Researcher: A helix tyrosine in Ehrlichia chaffeensis ribonuclease H meets both backbone and side chains of an antibody loop. What surrounds it?

The target is MKDELNKVVIYTDGACSGNPGPGGWAAVLLFDDNEKTICGNDSDTTNNRMELTAVIEALKLLKVAYNVDLYTDSVYVKDGITLWIRKWKVNGWKTANKMPVKNLELWLELDSLANFHKVTWYWVRAHVGDLYNQKADMLARSQIVR

The starting antibody Fv is VH: QVQLQESGPGLVKPSETLSLTCTVSGFSRSLTKDHWVRQAPGKGLEWLGVIDNSGKTTYNTPFTSRLTISVDTSKNQFSLKLSSVTAADTAVYYCARQLGLPLKHWGQGTLVTVSS VL: EIVLTQSPDFQSVTPKEKVTITCRASQSVEDFLHWYQQKPDQSPKLLIKHATSLESGIPSRFSGSGSGTDFTLTINSLEAEDAATYYCQQHYGDLLTFGQGTKLEIK

Predicted structure:
């Protein structure tokens, strides 16, 4: 364990108008003495890709290792991190039908970032959550460009 | 750091209104959820309610008719009013600030005694 | 209302022993269950968040486990300073509730 890692709380969300279609993503980063938001869009994407992108971009923003508490309402991210990634590492990143996993490039990047930082994952439900989860959702939706 | 401090009268007469203020100092978050929790002498913790920075409140069911939680727009303060108090309302009153979902920051608590 | 029932209500323990405190919810709260320590004449202090995650600055002898309805707080190798009352608290619904508390005393 790295001594005295700096702490941050991160809320992420992604949204997409259509699936596929125009999408947006956002992250809110809460440092002890600072608050920061980042966001972006993609003209042709999916909801799951935006959910992954929000997490990746938030972790990439951190240039040294952090002790990260990361909140998301994405079941896709939850299942990937808690269940699928361990199996994928053993089986060469293939589905049960021996096809490459969807969004492989994003999952590889996320796995690398999650190993660089000390990330603790928190799963929140839509409609029941912290105000910052609602803020991330609103920001992600606001990034969708028609 | 964030610090919370309860203030208000320590003695309230039966049937009157208990009024407390929590002053918050330190870094100010853009979104906040702030809670009141009480503890009768020798008893457990009892959640009273919450207010967010927009003024939206949720109250614990037994208190919906007697409890008002508000924010002070000019100071980093939120407050509690509990009307029609009885001896059963004697307790240590805590204010607390949520970070994520848990109550991360707590005031020191203030004892309010309801006595005839 | 989601009722949290802790067990035991009270326990007298010897230093260096392993202590286990349970919390049972009347319905599933998933992992929206937190543990607090309250020493005499002090405010509660957050120990464990989201059932299993140790709060920063809390000694590693504390751990949490469980999900759904059954939760456990464990203290490995109890220290004298751990004499306190411990509360579980859920934030699954709109209305927060606390367990009734478990008081630990040192023999």
């Amino acid at each position: 364990m790295k001594d005295e890692l700096n702490k941050v709380v991160i809320y992420t969300d992604g949204a997409c108008s259509g699936n596929p279609g125009p999408g947006g993503w956002a992250a809110v980063l809460l440092f002890d003495d600072n608050e920061k938001t980042i966001c972006g869009n993609d003209s042709d994407t999916t909801n799951n890709r935006m959910e992954l992108t929000a997490v990746i971009e938030a972790l990439k923003l951190l240039k040294v290792a952090y002790n990260v508490d990361l909140y998301t309402d994405s079941v896709y991210v939850k299942d990937g991190i808690t269940l699928w990634i361990r199996k994928w590492k053993v089986n060469g990143w293939k589905t049960a039908n021996k096809m490459p996993v969807k969004n492989l490039e994003l999952w590889l990047e996320l796995d690398s970032l999650a190993n660089f930082h000390k990330v603790t994952w928190y799963w929140v439900r839509a409609h029941v959550g912290d105000l910052y989860n609602q803020k991330a959702d609103m920001l992600a939706r606001s990034q969708i460009v028609r | 750091q964030v610090q919370l401090q309860e203030s208000g009268p320590g003695l309230v007469k039966p049937s009157e209104t208990l009024s407390l203020t929590c002053t918050v100092s330190g870094f100010s978050r853009s979104l906040t959820k702030d809670h009141w929790v009480r503890q009768a002498p020798g008893k457990g913790l009892e959640w009273l309610g919450v207010i967010d920075n927009s003024g939206k409140t949720t109250y614990n069911t037994p208190f919906t008719s007697r409890l008002t939680i508000s924010v002070d727009t000019s100071k980093n303060q939120f407050s509690l009013k509990l009307s029609s108090v009885t001896a059963a309302d004697t307790a240590v009153y805590y204010c607390a600030r949520q970070l994520g979902l848990p109550l991360k920051h707590w005031g020191q608590g203030t004892l309010v005694t309801v006595s005839s | 209302e989601i009722v949290l029932t802790q067990s035991p209500d009270f326990q007298s323990v010897t230093p260096k022993e392993k202590v286990t405190i349970t919390c049972r919810a009347s319905q599933s709260v998933e992992d929206f269950l937190h543990w607090y320590q309250q020493k005499p004449d002090q405010s509660p202090k957050l120990l464990i968040k989201h059932a299993t995650s140790l709060e920063s600055g809390i000694p590693s002898r504390f751990s949490g486990s469980g999900s759904g309805t059954d939760f456990t707080l464990t203290i490995n190798s109890l220290e004298a300073e751990d004499a306190a009352t411990y509360y579980c608290q859920q934030h699954y619904g709109d209305l927060l509730t606390f367990g009734q508390g478990t008081k630990l005393e040192i023999k």

Modeller: That is target Y132, numbering sequentially along each chain. The first heavy-chain loop lies across its helix and the target stretch from L30 to E35, while the light chain reaches target Y71, Y122 and R125. Every structure and outcome here comes from computed predictions, with nothing measured.

Researcher: With the light-chain H50N swap, would binding suffer?

Modeller: No, it is predicted to hold steady. The histidine hydrogen-bonds to target Y71 and rests against Y122. Asparagine makes no lasting contact, and light-chain S53 loses its bond to target Y122, so these interactions seem dispensable. The starting design remains our baseline.

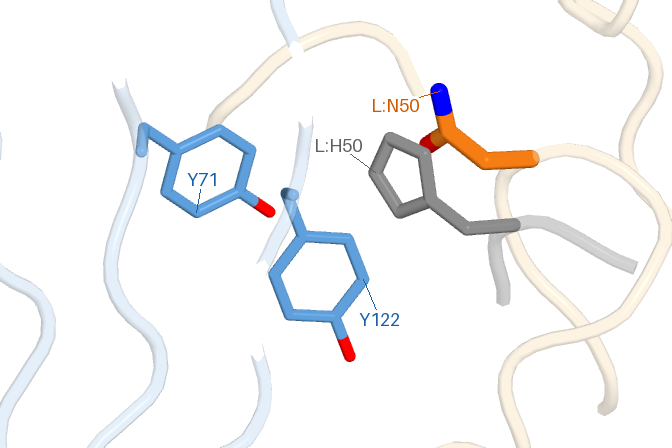
Light-chain H50N beside target Y71 and Y122, with the old side chain gray, the new one orange and target residues blue. The close-ups each come from a single predicted structure, whose polar contacts are dashed; only those that persist from model to model count as bonds in the text.

Researcher: Does the heavy-chain R29Y variant outperform the baseline?

Modeller: Yes, it is predicted to bind better, and becomes the baseline. Arginine's salt bridge to target E35 and bond to the N34 backbone disappear. Tyrosine keeps the contact with target L30 and the bond to the F31 backbone, and adds packing against F31 and Y132. Heavy-chain L99 and L101 also reach target V9 and V128, though heavy-chain K104 nears the like-charged target K7. This hydrophobic patch apparently prefers a ring to a charge.

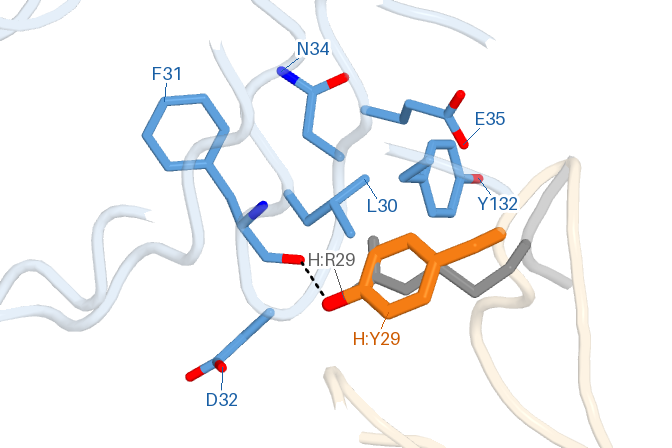
Heavy-chain R29Y with target L30, F31, N34, E35 and Y132.

Researcher: What does light-chain F32Y do to affinity?

Modeller: Nothing meaningful, by prediction. Both rings lie against target V128, and the hydroxyl adds a hydrogen bond to the target R125 backbone. That bond may only repay the cost of taking the hydroxyl out of water. The baseline stays.

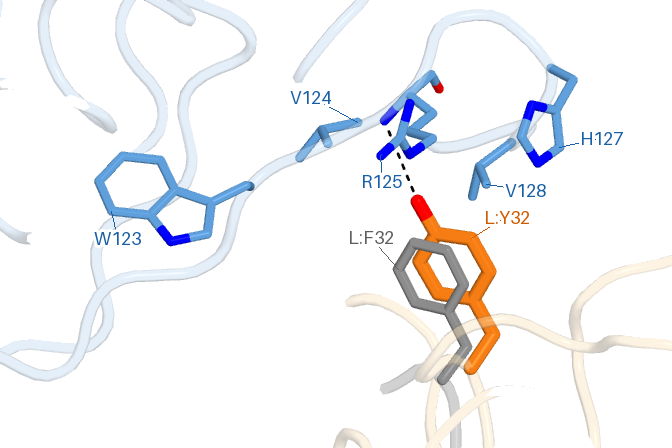
Light-chain F32Y near target R125 and V128.

Researcher: Would binding suffer with heavy-chain F27H?

Modeller: Yes, predicted binding weakens, so phenylalanine stays. It lies along target D33, N34 and E35, whereas the smaller, more polar histidine finds no stable hold. Heavy-chain Y29 also loses its packing with target F31, and light-chain F32 with target V128, while light-chain Y92 shifts from target H127 to R125.

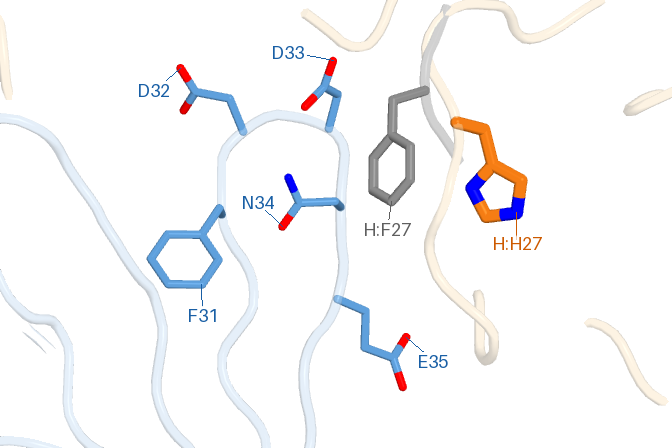
Heavy-chain F27H beside target D33, N34 and E35.

Researcher: Does heavy-chain F27L beat the baseline?

Modeller: No, it underperforms in the predictions and is dropped. Leucine also lets go of target D33 through E35, and heavy-chain Y29 again loses its packing with target F31. Hydrophobicity alone seems insufficient: a broad, flat ring probably covers this stretch better and steadies the antibody loop.

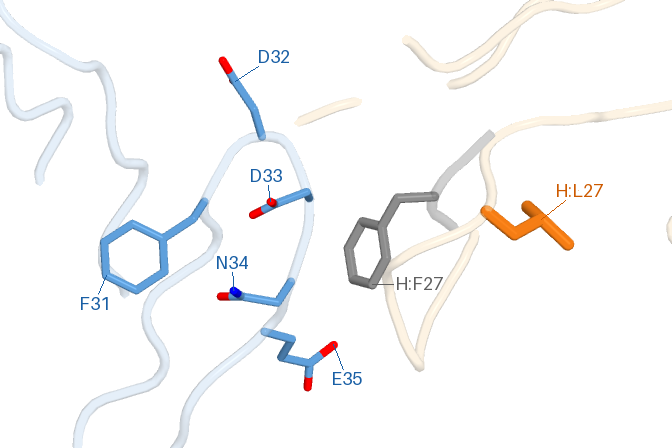
Heavy-chain F27L along target F31 through E35.

Researcher: What does heavy-chain Y29W + heavy-chain T32V + light-chain E30L do to affinity?

Modeller: It lowers predicted affinity sharply. In the baseline, heavy-chain Y29 nestles among target L30, F31 and Y132, heavy-chain T32 grazes target L131, and light-chain E30 forms a salt bridge with target R125. The variant cannot be placed reliably on the target, so there are no new contacts to interpret, and no single swap can be blamed. None is kept.

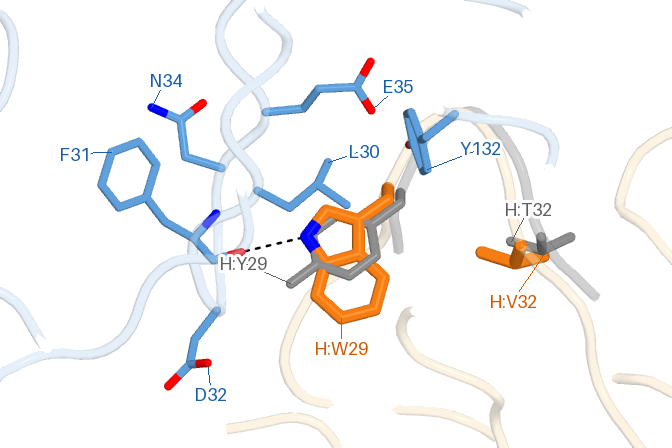
Heavy-chain Y29W + T32V with target L30, F31, E35 and Y132.

Researcher: If heavy-chain S30L + heavy-chain T32M + light-chain Y92N were made, would binding suffer?

Modeller: Yes, modelled binding falls, and the baseline stands. Leucine keeps serine's backbone bonds to target E35 and Y132 and leans on E35, but cannot make the hydroxyl's bonds to either. Methionine, like threonine, only brushes target L131. Asparagine trades tyrosine's packing against target H127 for a bond to R125. The third heavy-chain loop gains contacts with target G129 and D130, while packing against target V9 and F31 is lost. The missing serine hydroxyl is a plausible cause, but is not isolated.

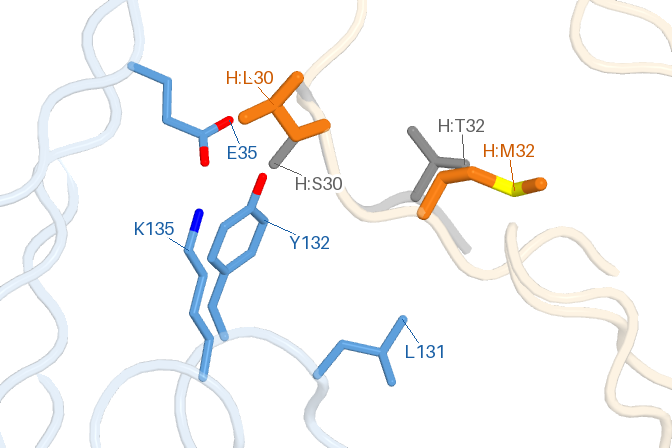
Heavy-chain S30L + T32M near target E35, L131, Y132 and K135.

Researcher: Does light-chain S53H outperform the baseline?

Modeller: No, they are predicted to perform alike, so serine stays. Its hydrogen bond to target Y122 gives way to histidine packing against T120 and Y122. Meanwhile light-chain H50 loses its bond to target Y71, and light-chain Y92 leaves target H127. Gains and losses may cancel.

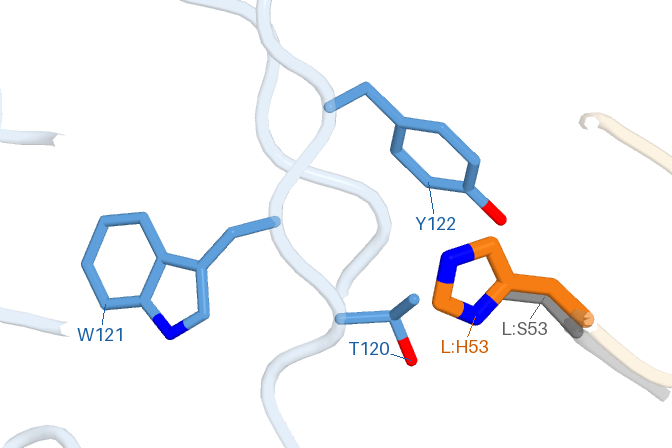
Light-chain S53H beside target T120, W121 and Y122.

Researcher: How does light-chain S56Q affect affinity?

Modeller: Computed affinity holds steady, and the swap is not kept. Glutamine retains serine's contact with target K7 and adds hydrogen bonds to N67 and the backbones of D3 and L5. Elsewhere, light-chain contacts rearrange, including loss of the light-chain S53 bond to target Y122. Bonds at the rim probably earn little because water competes for them.

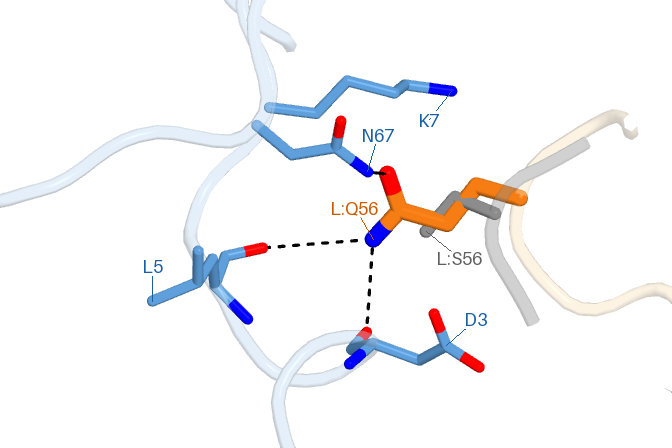
Light-chain S56Q with target D3, L5, K7 and N67.

Researcher: Would heavy-chain S30H hurt binding?

Modeller: Yes, the predicted loss is large, so serine remains. It bonds to target E35 and Y132 through both backbone and hydroxyl. With histidine, no trustworthy bound arrangement emerges. My inference is that a rigid ring cannot fit where the small hydroxyl links those residues.

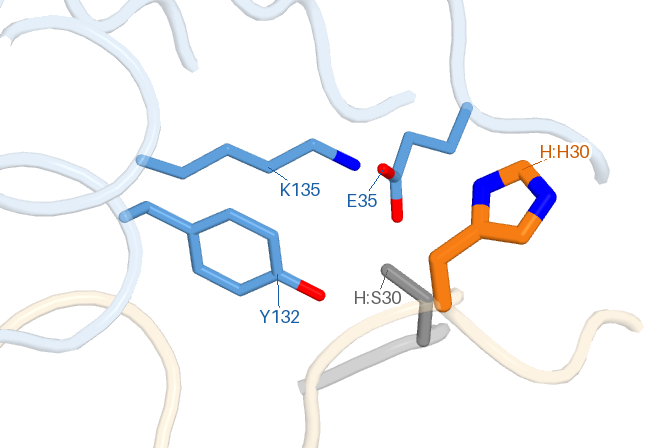
Heavy-chain S30H near target E35, Y132 and K135.

Researcher: Does heavy-chain F27Y + heavy-chain L101S + light-chain S56I bind better than the baseline?

Modeller: No, it is expected to bind worse, and is set aside. Tyrosine preserves the ring's contacts with target D33 through E35 and adds a bond to the E35 backbone. Isoleucine keeps target K7 and reaches N67. But heavy-chain S101 gives up leucine's packing against target V128 and merely skims Y71, while light-chain F32 and Y92 lose target V128 and H127. Uncovering that patch may explain the decline, though the swaps are not separated.

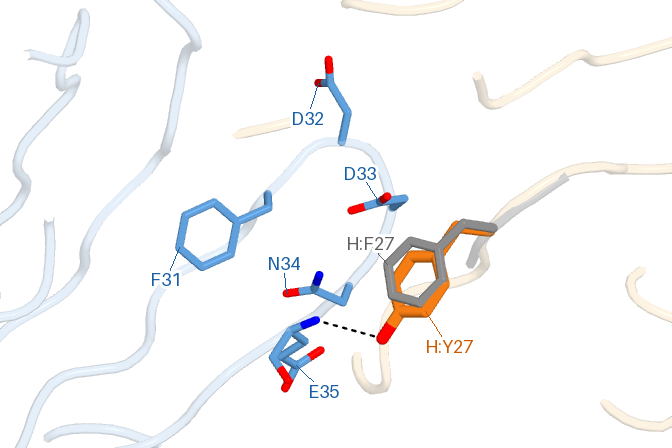
Heavy-chain F27Y beside target D33, N34 and E35.

Researcher: What does heavy-chain G100A do to affinity?

Modeller: It raises predicted affinity, giving a new baseline. Glycine, in the third heavy-chain loop, scarcely reaches target Y11, Y71 and D130. Alanine's methyl sits against target Y71, probably filling a small gap, and may also restrain the loop.

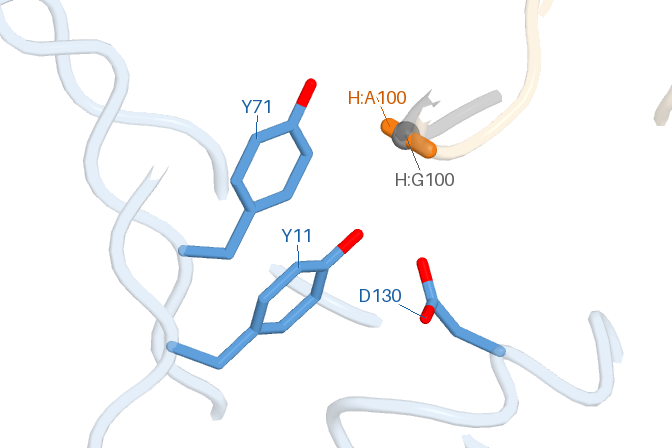
Heavy-chain G100A among target Y11, Y71 and D130.

Researcher: On this baseline, would binding suffer with light-chain F32Y?

Modeller: No, it holds steady in the predictions. Phenylalanine now lies against both target R125 and V128. Tyrosine keeps the latter contact but exchanges the packing on target R125 for a bond to its backbone, seemingly an even trade. The baseline is unchanged.

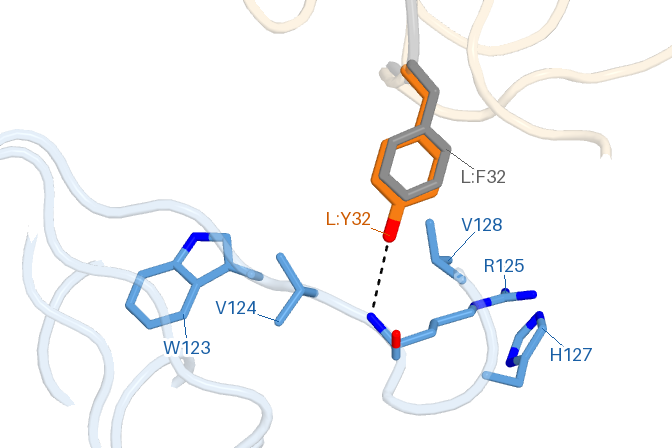
Light-chain F32Y with target W123, R125 and V128.

Researcher: Does heavy-chain A100K outperform the baseline?

Modeller: No, its predicted binding is far worse, so alanine stays. Lysine still meets target Y71 and adds V9, and light-chain E30 gains packing against target R125, so the contacts do not explain the drop. Burying a long, charged side chain in a small, largely nonpolar space may be the cost.

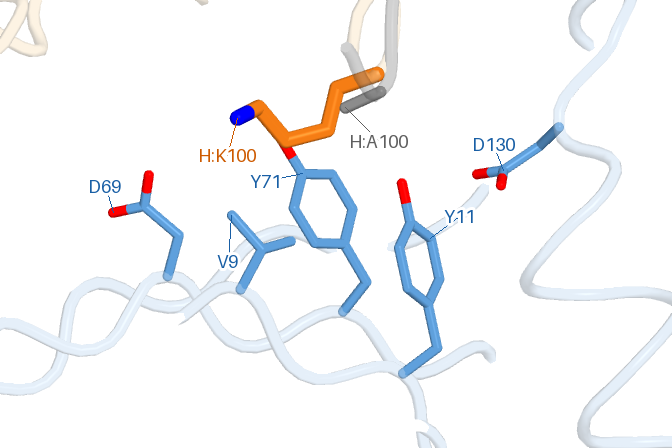
Heavy-chain A100K among target V9, Y11, D69, Y71 and D130.

Researcher: What does heavy-chain D52E + heavy-chain P102Y + light-chain F32Y do to affinity?

Modeller: It raises computed affinity, and all three swaps enter the baseline. The longer glutamate rests against target L131, which aspartate only grazes. Heavy-chain Y102 brushes target D69 and Y71, where proline has no lasting contact. Light-chain Y32 keeps the packing against target R125 and V128 and bonds to the W123 and R125 backbones, while light-chain E30 gains packing on target R125. Light-chain F32Y alone is neutral, so the gain presumably needs one or both heavy-chain swaps, perhaps in concert with it.

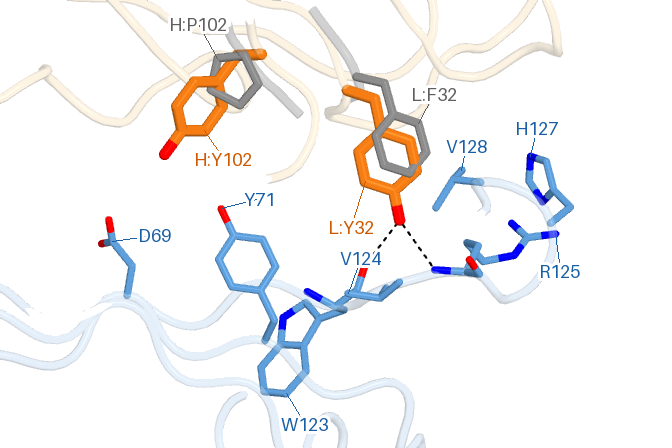
Light-chain F32Y + heavy-chain P102Y with target D69, Y71, W123, R125 and V128.

Researcher: Which variant is best overall?

Modeller: That one, carrying heavy-chain R29Y + D52E + G100A + P102Y and light-chain F32Y. It is predicted to bind far better than the start, with a confidently modelled interface.

Its sequence is VH: QVQLQESGPGLVKPSETLSLTCTVSGFSYSLTKDHWVRQAPGKGLEWLGVIENSGKTTYNTPFTSRLTISVDTSKNQFSLKLSSVTAADTAVYYCARQLALYLKHWGQGTLVTVSS VL: EIVLTQSPDFQSVTPKEKVTITCRASQSVEDYLHWYQQKPDQSPKLLIKHATSLESGIPSRFSGSGSGTDFTLTINSLEAEDAATYYCQQHYGDLLTFGQGTKLEIK

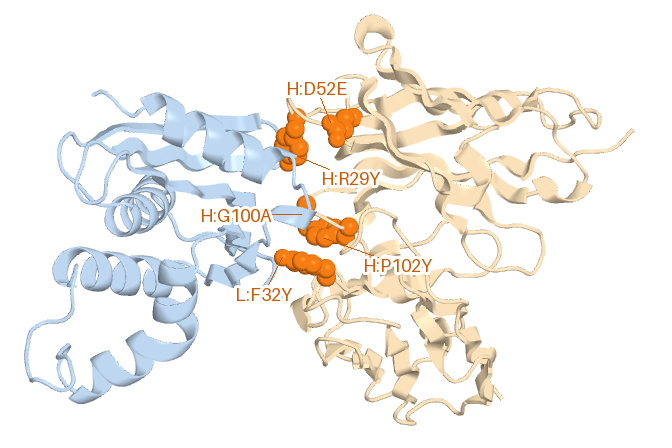
The final complex, with the target pale blue, the binder pale orange and side chains that differ from the start as orange spheres.

Researcher: What does this target want from a binder?

Modeller: The predictions favor a closely fitted first heavy-chain loop: a broad ring at 27 along target D33 and N34, tyrosine at 29 against target L30, F31 and Y132, and serine at 30 linking target E35 and Y132. In the third heavy-chain loop, they favor alanine at 100 against target Y71 and, less certainly, leucine at 101 on target V128. Heavy-chain E52, heavy-chain Y102 and light-chain Y32 are supported only as a set.

They argue against histidine or leucine at heavy-chain 27, bulk at heavy-chain 30 and lysine at heavy-chain 100. Light-chain 32, 50, 53 and 56 tolerate the single swaps discussed, but gaining or losing a hydrogen bond there does little by itself for predicted binding.